# Changing an antibody Fv against an actinomycete acyl carrier protein

The target was an acyl carrier protein from Actinomycetes. The site lay across several of its helices and the neighbouring loops, including stretches near both ends of the chain.

Target sequence: MTTDQSVEQGSRAAIERELLSFLEQRLRTSVAPDRDLFAEGLITSLFAMELVVQLEQTFDVSIVGPDLKMDSFRSVNAMADLVHRLQRAAPTDGA

Starting Fv: VH: QVQLLESGGGLVQPGGSLRLSCAASGFTLDYFPVSWVRQAPGKGLEWVSGISGYSGSTYYADSVKGRFTISRDNSKNTLYLQMNSLRAEDTAVYYCARALRLRPYAVEFGYWGQGTLVTVSS VL: QSVLTQPPSASGTPGQRVTISCSGSSSNIGDGDVSWYQQLPGTAPKLLIYKNNRRPSGVPDRFSGSKSGTSASLAISGLQSEDEADYYCSASVSGTVAVVFGGGTKLTVL

Computed backbone of the complex, before any changes:
Amino acid sequence: MTTDQSVEQGSRAAIERELLSFLEQRLRTSVAPDRDLFAEGLITSLFAMELVVQLEQTFDVSIVGPDLKMDSFRSVNAMADLVHRLQRAAPTDGA
Amino acid sequence: QVQLLESGGGLVQPGGSLRLSCAASGFTLDYFPVSWVRQAPGKGLEWVSGISGYSGSTYYADSVKGRFTISRDNSKNTLYLQMNSLRAEDTAVYYCARALRLRPYAVEFGYWGQGTLVTVSS
Amino acid sequence: QSVLTQPPSASGTPGQRVTISCSGSSSNIGDGDVSWYQQLPGTAPKLLIYKNNRRPSGVPDRFSGSKSGTSASLAISGLQSEDEADYYCSASVSGTVAVVFGGGTKLTVL
Repeated sequence: MTTDQSVEQGSRAAIERELLSFLEQRLRTSVAPDRDLFAEGLITSLFAMELVVQLEQTFDVSIVGPDLKMDSFRSVNAMADLVHRLQRAAPTDGA
Repeated sequence: QVQLLESGGGLVQPGGSLRLSCAASGFTLDYFPVSWVRQAPGKGLEWVSGISGYSGSTYYADSVKGRFTISRDNSKNTLYLQMNSLRAEDTAVYYCARALRLRPYAVEFGYWGQGTLVTVSS
Repeated sequence: QSVLTQPPSASGTPGQRVTISCSGSSSNIGDGDVSWYQQLPGTAPKLLIYKNNRRPSGVPDRFSGSKSGTSASLAISGLQSEDEADYYCSASVSGTVAVVFGGGTKLTVL
């Protein structure tokens, strides 16, 4: 076992930056990572479904079962934490 | 929106040098694996060189090793290919390509530029 | 010579299913992941299949991939005239970003 803590920590930061880049482009506004995207009306349920597809593809994760819930997508922080956890739980052939 | 825009192609004599650029937008260049892939006129695709995600380790096809150098400037979000000691067989359209997935060694190229033509001829 | 072997051509009529084979070795297809690309004339390649059998967003489910041992296959069901293109397989080399390509298959829709 090689602990990839530096890579995993960099991966969390990279996940957050790519999420911010995607969301700020789509929403045409800056997004603080802790901002509640549903409560502030920035995303809809339809848009959240698009996010699931984008997260699964870009980050090579599967978002199913208990993870497929509104709280998982409430903020950039929530999404980044979810994606980071899922990537670590399922190391890939390329990681 | 992810975009890749190659530039720097042109006509060069054998033994000459050329530097290709790939301006990236819509993503952070240093996290995704990125590569140069070339296609000689009427021929198939050939992987040339790539940089791994995060660590930035560089890799080269045997046909270009020692002559080409891949690099990136993360402050400009730009990938480069320095091509030295050019030969006629290096004549090709050169594409910049990014991995689909944010993984250090992902090499399924989900995003491509339009290509830039390099012609090596006397 | 390309590292991966593909038939130089394939053909079918609209509505049919066509398959394109890709043959390699244990060091590439055997240990690595296979991808497939479509290239229309004068354009950059487009990713159709990655990780052997997954489709990127926007690719119709009539495109499917499979891998067995050191060989891979792309299947196109419900063939359409716009599927007429060149198709390339590729395989990863584990632990690096190196990639090997097949020589390409020209698909003609009759």

All structures and binding effects here were computed, not measured. HC and LC mark the binder's heavy and light chains, and numbering runs sequentially along each chain.

## Trial 1: LC T96G

LC Thr96, in CDR-L3, had no lasting contact with the target. Applied to the starting design, T96G was predicted to disfavor binding strongly. No reliable bound structure emerged, and the contacts did not explain why.

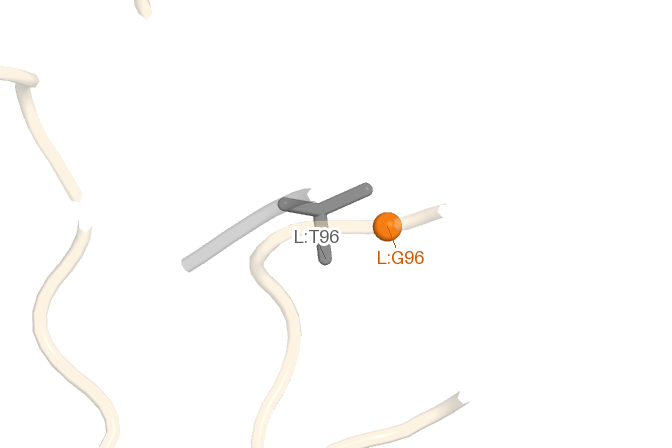
LC T96G, with the old side chain gray and the new orange; target residues are blue in close-ups, but none is near enough here. In every panel, a dashed line is a polar contact in that particular model; the text follows the consensus of the predictions, so the two can differ.

## Trial 2: HC G26V + HC R103F

HC Gly26, in CDR-H1, grazed target Ser21. HC Arg103, in CDR-H3, salt-bridged target Asp60, hydrogen-bonded to its backbone, and lay against target Gln87 and Thr92. After both changes, predicted affinity was much lower, and the placement was uncertain. Phenylalanine could supply neither polar bond, a plausible cause, although the valine may also have contributed.

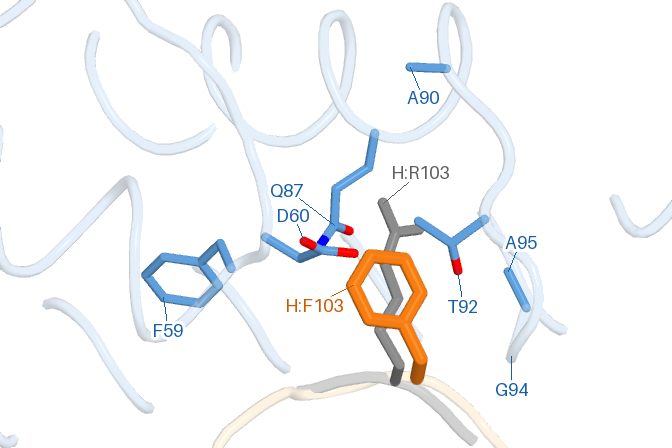
HC R103F with target Asp60, Gln87 and Thr92.

## Trial 3: HC Y111E + LC Y50K + LC S57D

HC Tyr111 (CDR-H3) and LC Tyr50 (framework) brushed target Gln57, while LC Ser57 (CDR-L2) made a backbone hydrogen bond to it. With these changes, the modelled binder held the target far less firmly and had no dependable pose. Surrounding a neutral glutamine with new charges may have been costly.

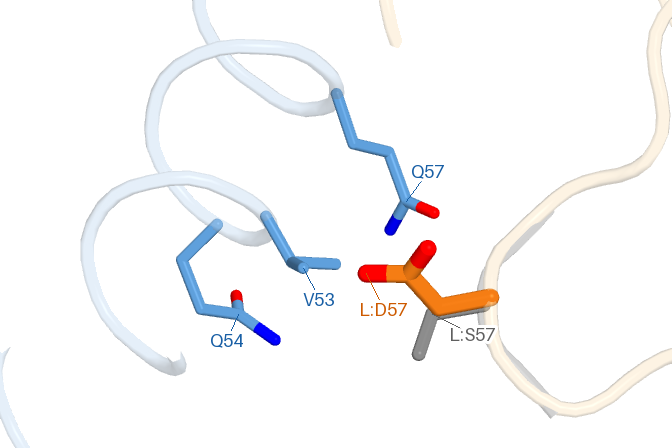
LC S57D with target Val53, Gln54 and Gln57.

## Trial 4: HC R103H + LC D33N + LC K51S

HC Arg103 and LC Lys51 (CDR-L2) both salt-bridged target Asp60, while LC Asp33 (CDR-L1) sat near the like charge of target Asp93. This variant's predicted engagement faded sharply, leaving no trustworthy complex. Removing positive charge around target Asp60 probably outweighed any relief of repulsion.

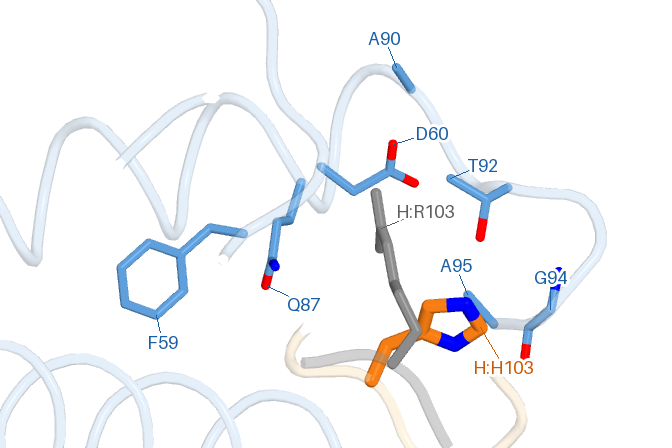
HC R103H with target Asp60, Gln87 and Thr92.

## Trial 5: HC F32N

HC Phe32, in CDR-H1, rested against target Glu18 and Thr58. The computed call for F32N was that binding went far down. The new contacts could not be read reliably, but a small amide probably could not replace the ring's broad packing surface.

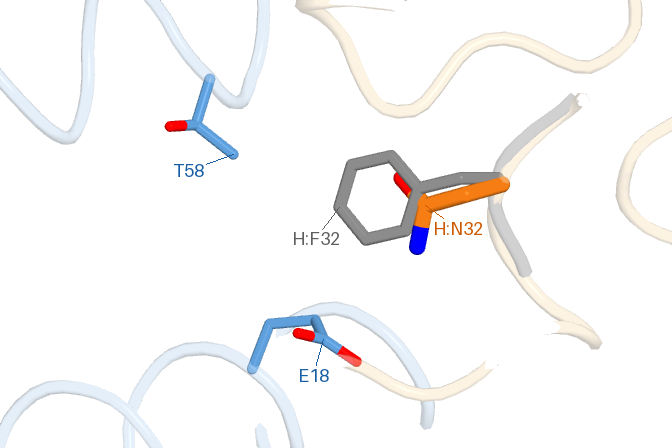
HC F32N with target Glu18 and Thr58.

## Trial 6: LC S92G

LC Ser92, in CDR-L3, made no persistent target contact. Were S92G made, recognition was expected to deteriorate greatly. The binder had no settled placement, and no lost contact accounted for that. Glycine may have loosened the loop.

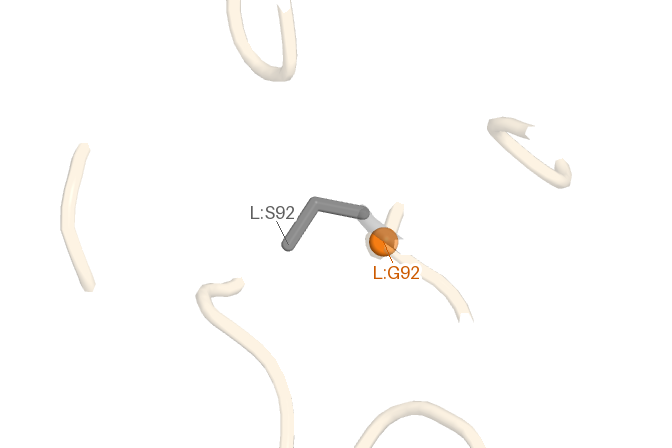
LC S92G, with no target residue near enough to draw.

## Trial 7: HC V107W + LC N53A + LC P56L

HC Val107 (CDR-H3) and LC Asn53 (CDR-L2) lacked stable target contacts, and LC Pro56 (CDR-L2) only skimmed target Gln57. Applied to the running best, the set heavily disfavored binding in the prediction. The bound arrangement was uncertain, and the contacts pointed to no culprit.

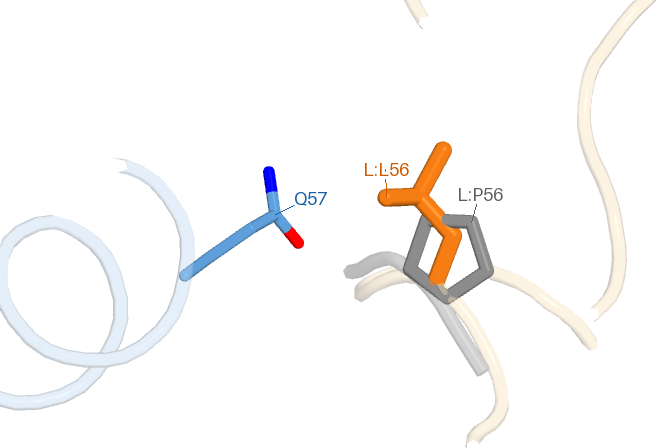
LC P56L with target Gln57.

## Trial 8: HC Y31K

HC Tyr31, in CDR-H1, lay against target Ala14 and Arg17 and hydrogen-bonded to the arginine. After Y31K, computed affinity was far lower, with no credible pose. A long, positive side chain may have been a poor neighbour for target Arg17.

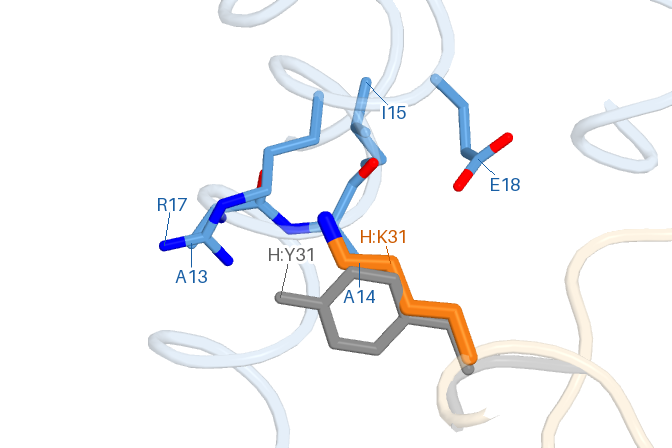
HC Y31K with target Ala14, Arg17 and Glu18.

## Trial 9: HC Y31W

The same tyrosine, packed against target Ala14 and Arg17, became tryptophan. With Y31W, the binder was predicted to hold the target much less firmly. It could not be placed with confidence. Aromaticity alone seemed insufficient, perhaps because the larger ring fitted poorly against the helix.

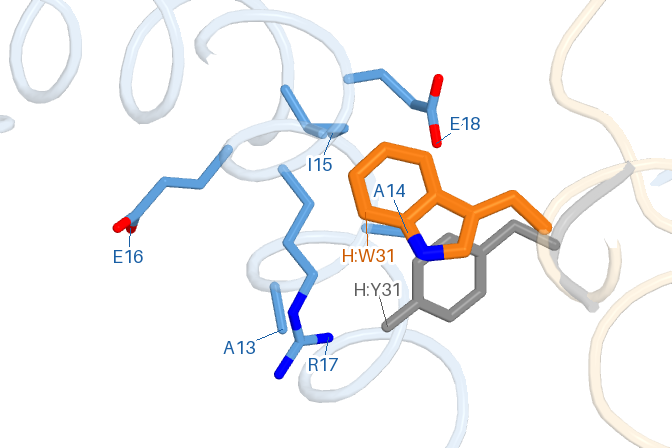
HC Y31W with target Ala14, Arg17 and Glu18.

## Trial 10: HC Y31P

Proline was next in place of HC Tyr31 and its contacts with target Ala14 and Arg17. The variant's predicted engagement remained about steady, so the starting design stayed the running best.

Proline only grazed target Ala14. HC Thr28 lost its backbone hydrogen bond to target Glu18, and HC Leu102 left target Ala14. In exchange, HC Asp30 salt-bridged target Arg17, while HC Tyr54 and the HC Leu102 backbone hydrogen-bonded to target Gln87. Gains and losses apparently cancelled, suggesting that the ring was dispensable.

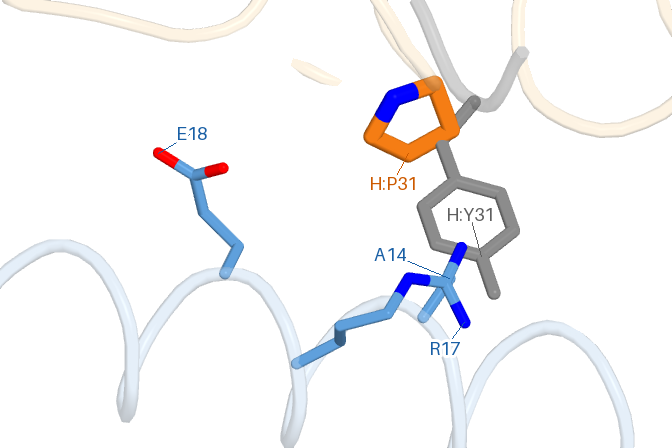
HC Y31P with target Ala14, Arg17 and Glu18.

## Trial 11: HC Y31L + HC R103Y + HC Y105N

HC Tyr31 touched target Ala14 and Arg17, HC Arg103 paired with target Asp60, and HC Tyr105 (CDR-H3) had no consistent partner. The call here was a steep fall in predicted binding, without a well-defined complex. Every variant replacing HC Arg103 fared badly, which implicated its salt bridge, though it was never changed alone.

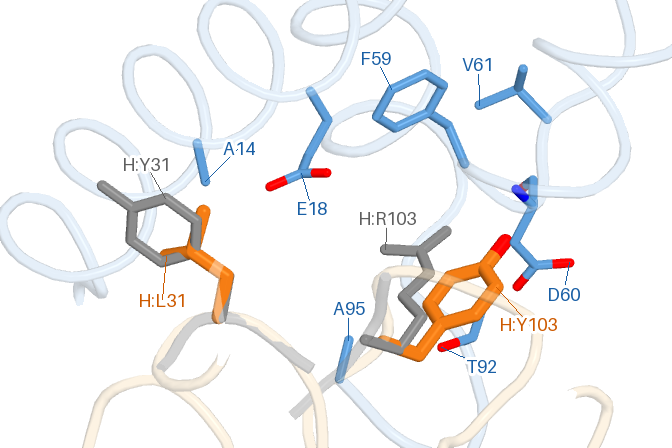
HC R103Y and HC Y31L with target Ala14, Glu18, Phe59 and Asp60.

## Trial 12: HC G26Y + HC L102M

HC Gly26 lightly touched target Ser21. HC Leu102, in CDR-H3, nestled against target Ala14, Ile15 and Phe59 and shared a backbone-to-backbone hydrogen bond with target Thr58. Were both changes made, recognition was expected to improve, and the pair became the running best.

HC Tyr26 packed against target Gln25. HC Met102 kept leucine's contacts and added target Glu18, which HC Tyr31 now also reached, while HC Tyr54 left target Ser11 and Ala14. The new ring or methionine's flexible nonpolar chain could have improved packing, but neither was tested separately.

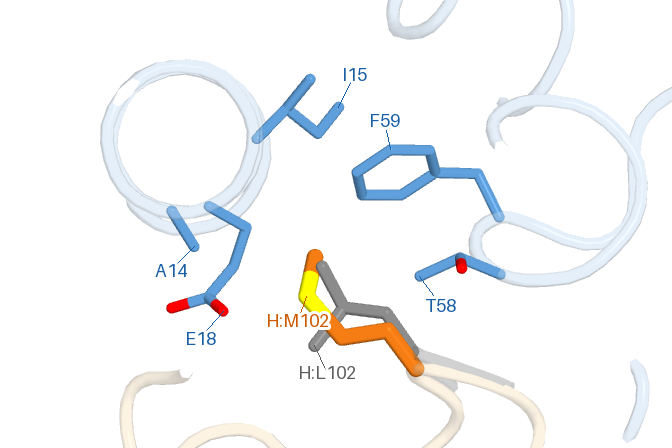
HC L102M with target Ala14, Ile15, Glu18, Thr58 and Phe59.

## Trial 13: HC Y31N

HC Tyr31 now lay against target Ala14, Arg17 and Glu18. Applied to the running best, Y31N favored binding in the prediction and was carried forward.

Asparagine gave up target Ala14 and Arg17 but packed against target Glu18 and hydrogen-bonded to it. A compact donor probably suited that carboxylate. This fitted the tolerance of small proline and the poor showing of longer lysine and bulkier tryptophan, although those were tried on the starting design.

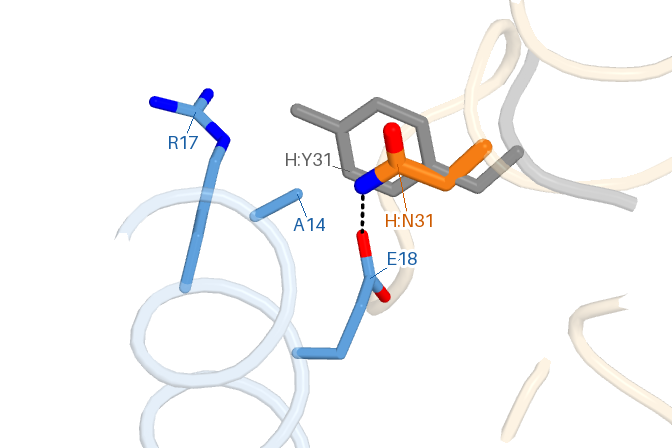
HC Y31N with target Ala14, Arg17 and Glu18.

## Trial 14: HC P104R

HC Pro104, in CDR-H3, just reached target Glu8. After P104R, predicted affinity was lower, so proline stayed.

Arginine packed against target Glu8 and formed a salt bridge, but the binder shifted. HC Arg101 lost its salt bridge to target Asp93, HC Met102 its packing against target Glu18, and HC Arg103 its hydrogen bond to the target Asp60 backbone. The new charge pair apparently did not repay those losses, and proline's rigidity may have kept its neighbours aligned.

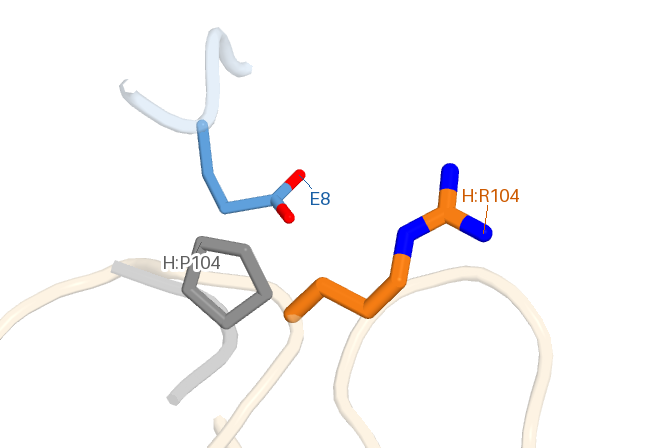
HC P104R with target Glu8.

## Trial 15: LC D33Q + LC S57H + LC G95Y

LC Asp33 brushed target Ala95, LC Ser57 made its backbone hydrogen bond to target Gln57, and LC Gly95 (CDR-L3) grazed target Gly94. With these changes, the modelled binder held the target far more firmly, and all three were kept.

LC Gln33 hydrogen-bonded to target Asp93, putting a neutral donor where an acid had been. LC His57 retained the backbone bond and added packing against target Val53. LC Tyr95 lay against target Gly94, their backbones hydrogen-bonded. Elsewhere, HC Tyr54 reached target Glu8, and HC Pro104 reached target Ala95. A better grip on the target's tail plausibly helped, but no single change could be credited.

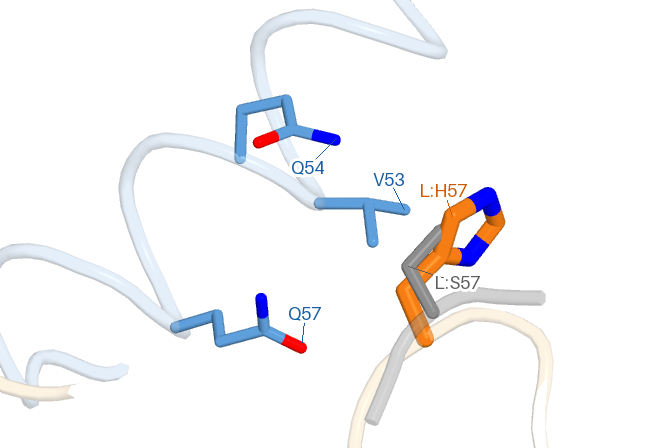
LC S57H with target Val53, Gln54 and Gln57.

## The resulting design

The overall best came from trial 15 and carried HC G26Y + HC Y31N + HC L102M + LC D33Q + LC S57H + LC G95Y. It was predicted to bind far better than the start, with a confidently modelled interface.

Final Fv: VH: QVQLLESGGGLVQPGGSLRLSCAASYFTLDNFPVSWVRQAPGKGLEWVSGISGYSGSTYYADSVKGRFTISRDNSKNTLYLQMNSLRAEDTAVYYCARALRMRPYAVEFGYWGQGTLVTVSS VL: QSVLTQPPSASGTPGQRVTISCSGSSSNIGDGQVSWYQQLPGTAPKLLIYKNNRRPHGVPDRFSGSKSGTSASLAISGLQSEDEADYYCSASVSYTVAVVFGGGTKLTVL

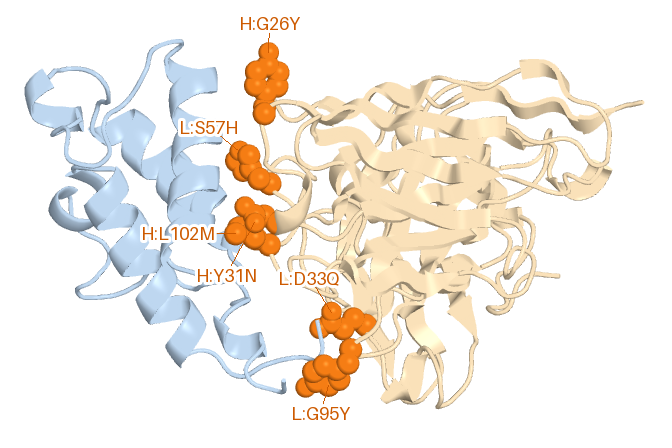
The whole final complex, with the target pale blue, the binder pale orange and side chains that differ from the start as orange spheres.

## What this target wants from a binder

The predictions favored positive side chains around target Asp60, supplied by HC Arg101, HC Arg103 and LC Lys51. They also favored nonpolar packing against the helices: a ring at HC 32 beside target Glu18 and Thr58, and a flexible hydrophobic chain at HC 102 against target Ala14, Ile15 and Phe59.

Neutral amides appeared to suit other acidic spots, with HC Asn31 facing target Glu18 and LC Gln33 facing target Asp93. Rings at HC 26, LC 57 and LC 95 extended the packing to target Gln25, Val53 and Gly94, respectively. Of the retained changes, only HC Y31N was tested alone.

The predictions argued against lysine or tryptophan at HC 31, asparagine at HC 32, arginine at HC 104, and glycine at LC 92 or LC 96. Less certainly, because the changes came in groups, they disfavored stripping positive charge from around target Asp60 or crowding new charges around target Gln57.